The target is a C-type lysozyme inhibitor domain-containing protein from Bacteroidota. Its site centres on a short helical stretch bearing proline, threonine and phenylalanine, with further hydrophobic residues nearby and loops rich in acidic side chains around it.

Target sequence: MKKLLAVFILALAPIALQAQDKPFCNLYGSFFKSPTKQGADYWVYVEKESDAFADMLIFEEENKLYADEPGVWFFVDNKGLADYSIFFTKDKSEADFTIYFTDSPTFAGCK

Starting antibody Fv: VH: EVQLVQSGAEVKKPGESLKISCKGSGYTSTNPADAWVRQMPGKGLEWMGMILLSSGITRYSPSFQGQVTISADKSITTAYLQWSSLKASDTAMYYCARTGETDTTSFHYWGQGTLVTVSS VL: DIVMTQTPLSSPVTLGQPASISCRSSQSRLYSKGKNFFSWLQQRPGQPPRLLIYKASNRASGVPDRFSGSGAGTDFTLKISRVEAEDVGVYYCMQMLKGSITFGGGTKVEIK

Backbone model:
Amino acid sequence: MKKLLAVFILALAPIALQAQDKPFCNLYGSFFKSPTKQGADYWVYVEKESDAFADMLIFEEENKLYADEPGVWFFVDNKGLADYSIFFTKDKSEADFTIYFTDSPTFAGCK
Amino acid sequence: EVQLVQSGAEVKKPGESLKISCKGSGYTSTNPADAWVRQMPGKGLEWMGMILLSSGITRYSPSFQGQVTISADKSITTAYLQWSSLKASDTAMYYCARTGETDTTSFHYWGQGTLVTVSS
Amino acid sequence: DIVMTQTPLSSPVTLGQPASISCRSSQSRLYSKGKNFFSWLQQRPGQPPRLLIYKASNRASGVPDRFSGSGAGTDFTLKISRVEAEDVGVYYCMQMLKGSITFGGGTKVEIK
């Protein structure tokens, strides 16, 4: 009498969907404020009143050499000098992520 | 005058939970940051973590990540430090400190301290 | 991790004489000119810490002008031009950085 191994189809080979990484959390360096959505790498909404709903806190640098850690951003006037371009949208629902400008480098970065 | 008033001294046994508080008054800034600082008997100052009172966003020292919980109630301008299970090594003085109203690069206001004693 | 090393560990001083306390950071970390996040704290016996100097050289409110701070990069100094009895205590340097705040080990100032 031959036993059939119930080969469990583990049609459960999980595609390990990684818990979504937040790639914007690694952004630092020089940034150009794009006047258009089409010219931007990211569409970003700036929380002005409260940091409670921001995805990321940004410490704005005044010297490019010091914008060398995630969440530390230096703005440039020319797209050719920027590592990234950002369109600041007024519509939070279309933003790729939201930011709040912090005056403390200790809080810079993702939540 | 800005004042930070901490909750009173605590005597606890190992394994008990504890939540201590730091209440500010006279502060007019809308976005203060509070830090918690440990001072073990006869030792120096150790930063445990910080919280933005407006949002509850926290940052922890690696040495204290997962060891304590920092929280806030912005409606009463109060920050909290909390242990789920105290150890005898948690015996220390605990200070809260708050950023200035115009200068956020340092802690301009300090609480009086809360002595926590954990012993069998 | 940033390590803040203070010297001396203890500074016994004759009343009315100067004291000088040094702090060295293991890394040179500045975020911008005018945004130096380096501070000095005083802790008198039995009291909480008190801010003396912020941004390396600015005296906090109510701090006498006999206290002065200087330094840049990795090396910072606190000076007390004429030590008074009320200056007895432990002095800590502190630096605020991205994701961390570090204290020096402290320098005890006492009257001999």

The structures and binding effects described here are inferred by computation, not observed in experiments. Numbering runs sequentially along each chain rather than by an antibody scheme. Binder residues carry VH or VL, and unprefixed residues belong to the target.

At the outset, VH A33, VH M50, VH L52 and VH R59 gather around F107. VL Y31 and VL F37 lie against F59 and P105, while VL R29 forms salt bridges with D68 and E69.

## VH L52F and VH R59Q

Together, VH L52F and VH R59Q are predicted to impair binding, so the starting design remains the baseline. Both original CDR-H2 residues contact F107, and the arginine also hydrogen-bonds to the backbone of F107 and C110. The variant cannot be placed reliably. Crowding by the ring or loss of the arginine's bonds could be responsible, but the pair does not separate them.

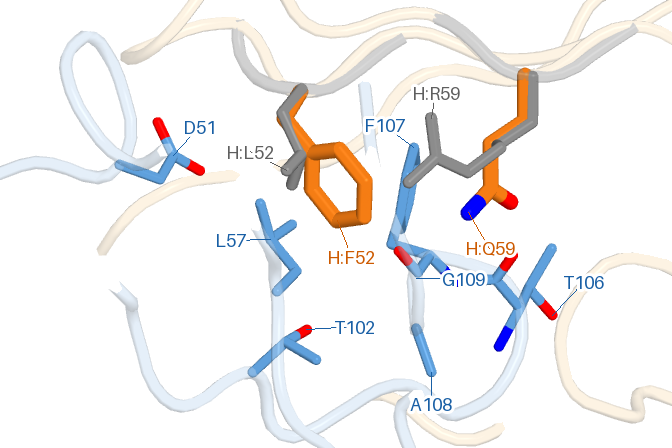
VH L52F and VH R59Q are overlaid on the earlier pose near D51, T106 and F107, with old side chains gray, new ones orange and target residues blue. Only one of the repeated predictions is pictured each time, with dashes for its possible hydrogen bonds; the description keeps to bonds found in a majority of the models.

## VL K35R

VL K35R ranks about level with the baseline and is not kept. The CDR-L1 lysine has no persistent contact, whereas arginine reaches F59, the E60 backbone and the E61 carboxylate. VH N31 also gains a hydrogen bond to Y100. The contacts do not explain why these additions bring no advantage.

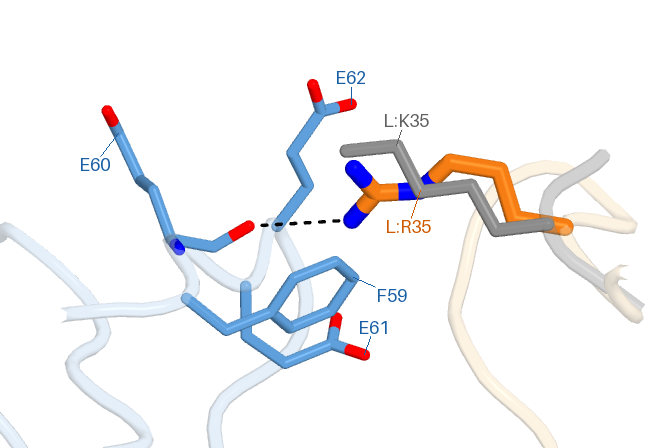
VL K35R is shown beside F59, E60 and E61.

## VH T104K

With VH T104K, predicted binding is essentially unchanged, and threonine stays. This CDR-H3 residue goes from grazing D103 to resting against it, but forms no salt bridge despite the opposite charges. New contacts from VH N31 to Y100 and VL L30 to Y66 make no evident difference.

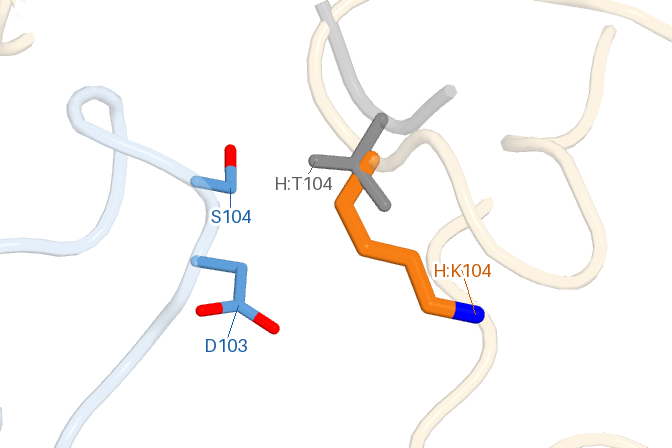
VH T104K is shown with D103 and S104.

## VH S55D

The VH S55D variant ranks lower and is dropped. The CDR-H2 serine sits against A52, and with aspartate no dependable pose emerges. A larger, negatively charged side chain next to D51 plausibly suffers both crowding and repulsion.

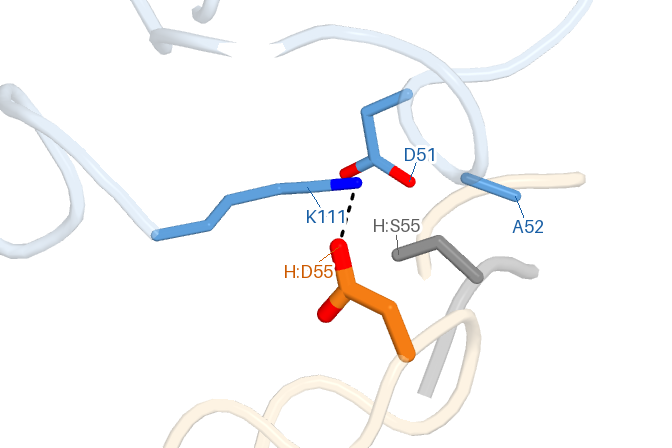
VH S55D appears near D51, A52 and K111.

## VL S32G and VL I101L

Combining VL S32G with VL I101L leaves the ranking about the same, and neither is retained. Glycine gives up the serine's hydrogen bonds to E61 and the E62 backbone, only brushing F59 and E61. In CDR-L3, leucine loses a marginal contact with T106. The serine's bonds seem dispensable, though a new bond from VH N31 to Y100 may compensate.

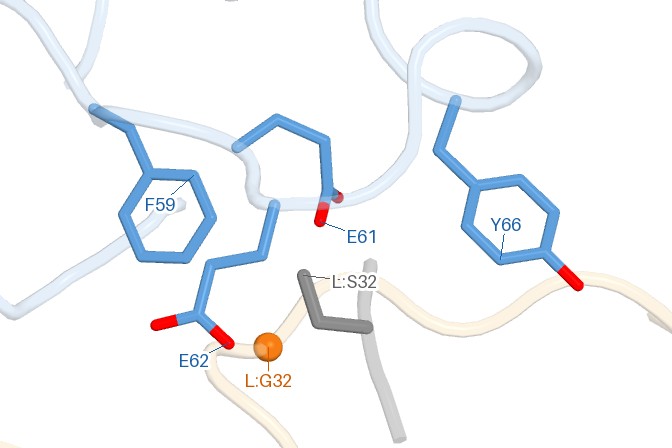
VL S32G is drawn with F59, E61, E62 and Y66.

## VL K98E

VL K98E is predicted to impair binding, so lysine stays. That CDR-L3 lysine lies against E69, while the glutamate variant has no trustworthy placement. Repulsion from this acidic part of the target is the likely cause.

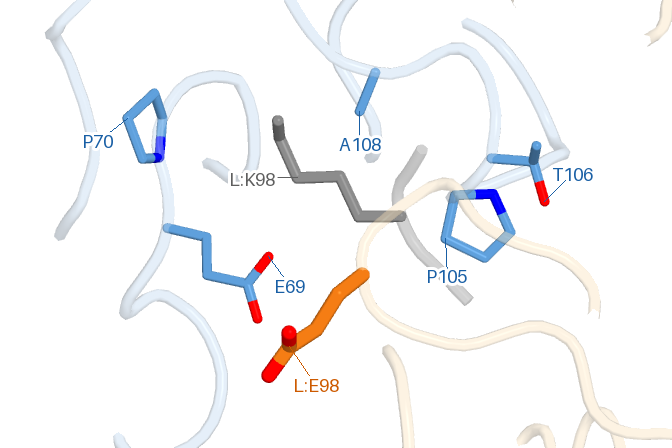
VL K98E is overlaid on the earlier pose near E69, P70 and T106.

## VH L52S and VL M96E

The variant carrying VH L52S and VL M96E ranks higher and becomes the baseline. The serine preserves the leucine's contact with F107 and adds a hydrogen bond to D51. Where methionine simply leans on T106, the CDR-L3 glutamate contacts P105 and T106 and hydrogen-bonds to S104 and to both side chain and backbone of T106. A carboxylate suits the start of a helix, where backbone amides lack partners.

Meanwhile, the VL L97 backbone bond to T106 and the VL K98 contact with E69 disappear. This comparison alone cannot assign the gain to either change.

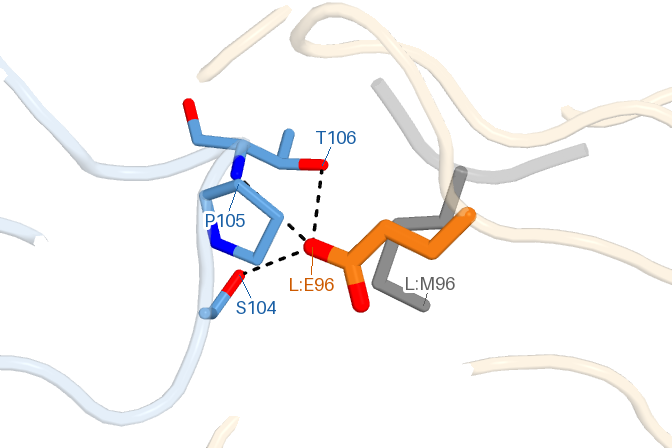
VL M96E is shown with S104, P105 and T106.

## VH T30S and VL L30E

Predicted binding holds steady with VH T30S and VL L30E, and the baseline stands. In CDR-H1, serine makes the same hydrogen bond to the E49 backbone as threonine, so the methyl group appears unimportant. In CDR-L1, leucine and glutamate alike only skim Y66.

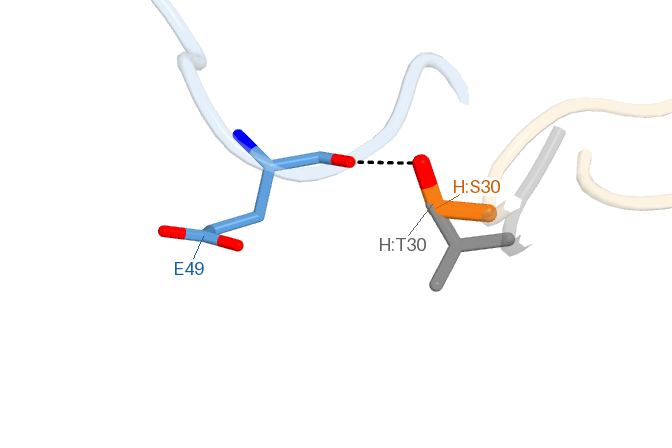
VH T30S is shown next to E49.

## VL R29M

VL R29M ranks lower and is set aside. In the baseline, this arginine forms salt bridges with E61 and D68, lies against Y66 and bonds to its backbone. Methionine holds none of these, suggesting that length cannot replace charge and hydrogen-bond donors. VL E96 also loses part of its hold on S104, P105 and T106. New contacts from VH T105 to D103 and VL K33 to E62 apparently fail to compensate.

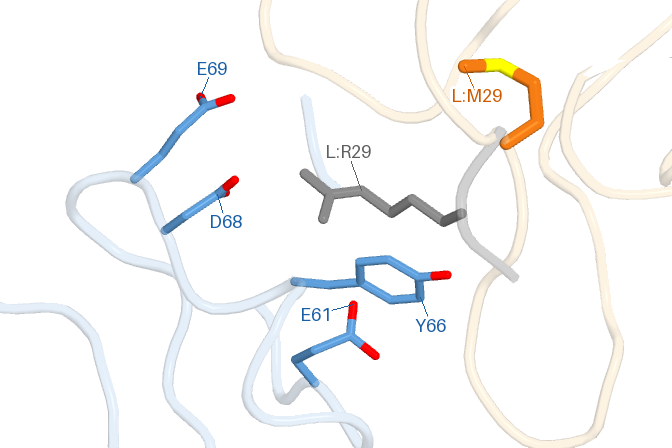
VL R29M appears with E61, Y66, D68 and E69.

## VH S52F and VL I101N

Pairing VH S52F with VL I101N is predicted to impair binding, and both are discarded. The serine engages D51 and F107, the isoleucine grazes T106, and the variant yields no reliable pose. Both variants with VH F52 fare this way, which hints that the ring is too bulky, although each carries a second change.

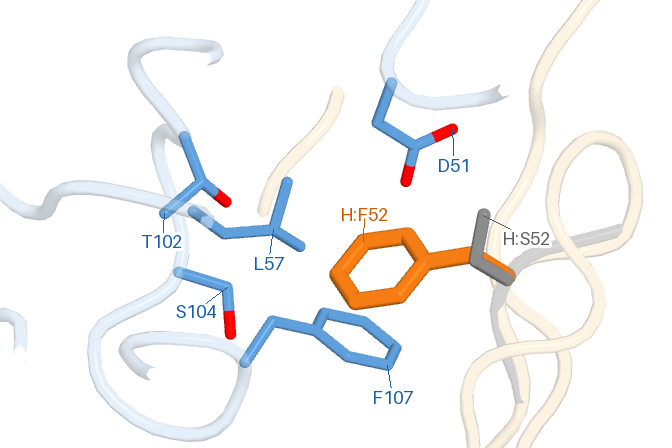
VH S52F is overlaid on the earlier pose near D51, L57 and F107.

## VL S100G

VL S100G is predicted to improve binding and joins the baseline. Serine and glycine both make only glancing contact with T106, so contacts do not account for the gain. Glycine may let CDR-L3 adopt a more comfortable backbone conformation.

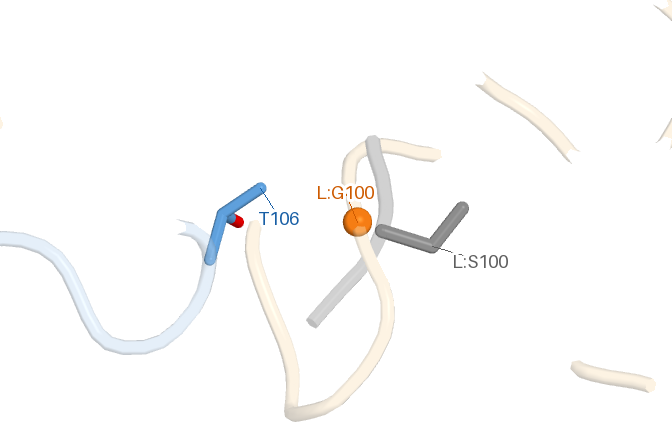
VL S100G is shown near T106.

## VL K35S

With VL K35S the design ranks higher, and the change is carried forward. Neither residue contacts the target consistently, but VL S32 gains packing against Y66, as does VL E96 against T106. The effect therefore looks indirect: a short, neutral side chain may let CDR-L1 settle better than lysine or arginine does.

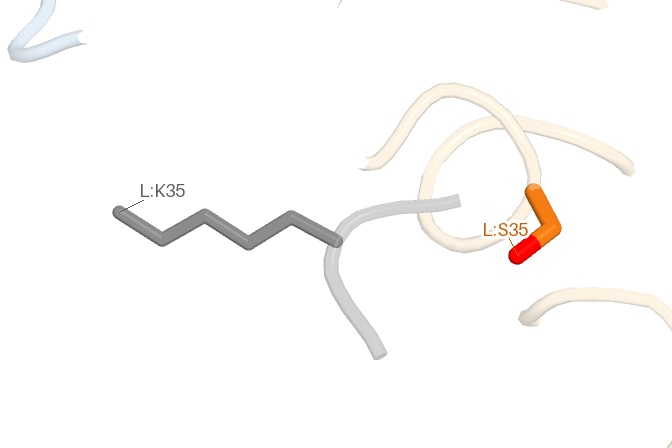
VL K35S is shown with the old binder overlaid on the new pose and no target residue close enough to draw.

## VH S52L

The reversion VH S52L ranks about the same, so serine remains. Leucine keeps the F107 contact but cannot bond to D51, and VH N31 loses its bond to the E49 backbone. This points to VL M96E as the main source of the earlier paired gain, with the caveat that the background has since changed.

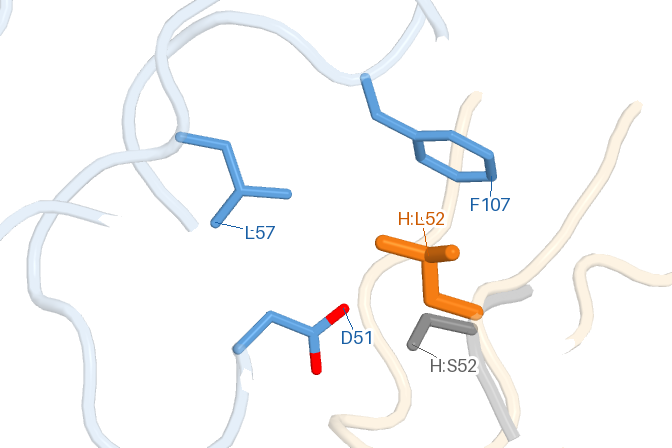
VH S52L is drawn with D51, L57 and F107.

## VH S55Q

VH S55Q is predicted to impair binding and is not adopted. Serine here touches D51 and hydrogen-bonds to it. Glutamine loses that bond, though it contacts D51 and A52, bonds to the A54 backbone and reaches K111 through its own backbone. Taken with the aspartate result, this suggests that a small hydroxyl fits better than a longer reach.

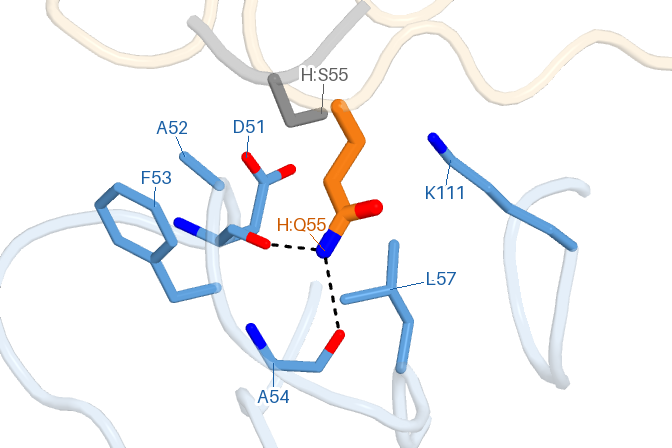
VH S55Q appears among D51, A52, A54 and K111.

## VL G100E

The VL G100E variant ranks lower, and glycine stays. Contact with T106 is marginal either way, but VL K98 loses a hydrogen bond to the Y66 backbone. Since glycine outranks both serine and glutamate, any side chain here may disturb the loop.

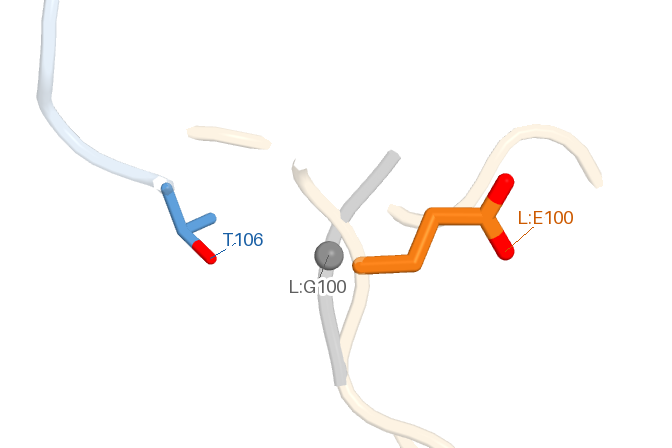
VL G100E is shown near T106.

## VH R59P and VL F37Y

VH R59P with VL F37Y leaves predicted binding about where it is, and neither is kept. Proline still rests on T106 and F107 but lacks the arginine's bonds to the backbone of T106, F107 and C110. Tyrosine abandons the phenylalanine's packing on F59 and P105 and only brushes D103.

Other contacts shift too: VL K33 picks up F59 and E61, VH S55 bonds to D51 through its backbone instead of its hydroxyl, and VH N31 and VL S32 lose bonds to E49 and E61, respectively. The original residues seem replaceable, although opposing effects could be cancelling.

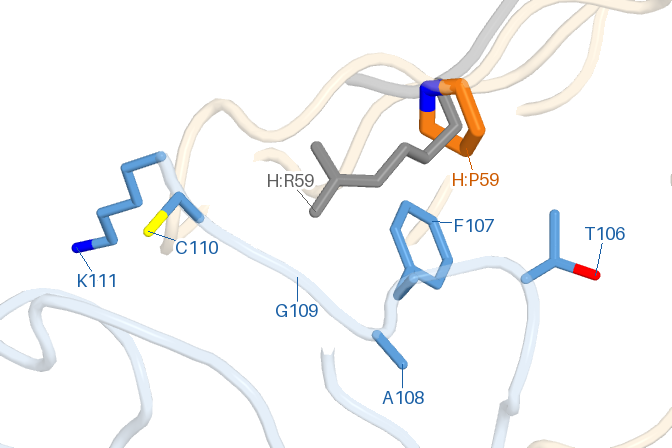
VH R59P is shown with T106, F107 and C110.

## The resulting design

The best design carries VH L52S, VL K35S, VL M96E and VL S100G. It ranks far higher than the start, and its interface is predicted with moderate confidence.

Final sequence: VH: EVQLVQSGAEVKKPGESLKISCKGSGYTSTNPADAWVRQMPGKGLEWMGMISLSSGITRYSPSFQGQVTISADKSITTAYLQWSSLKASDTAMYYCARTGETDTTSFHYWGQGTLVTVSS VL: DIVMTQTPLSSPVTLGQPASISCRSSQSRLYSKGSNFFSWLQQRPGQPPRLLIYKASNRASGVPDRFSGSGAGTDFTLKISRVEAEDVGVYYCMQELKGGITFGGGTKVEIK

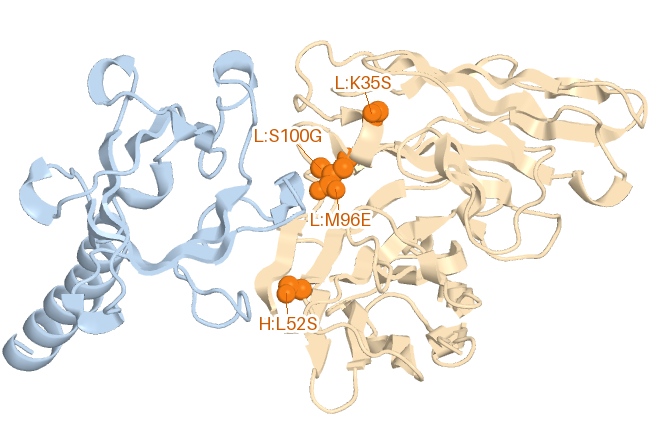
The whole final complex shows the target in pale blue, the binder in pale orange and side chains that differ from the start as orange spheres.

## What the target wants

The predictions favor a hydrophobic centre bordered by well-placed polar groups. VH A33, VH W47, VH M50, VH I57 and VH R59 surround the T106 and F107 pair, while the aromatic VL Y31 and VL F37 cover F59 and P105. Beside them, the carboxylate of VL E96 appears well suited to the donors of S104 and T106. Toward the acidic loop around D68, the preference is for positive charge, supplied by VL R29 and VL K98.

Small residues are favored elsewhere: VH S55 beside D51, and VL S35 and VL G100, which probably help through loop shape. VH position 52 accepts serine or leucine, but phenylalanine is suspect. The predictions argue against enlarging VH S55, removing the charge of VL R29, or placing an acid at VL position 98 or 100.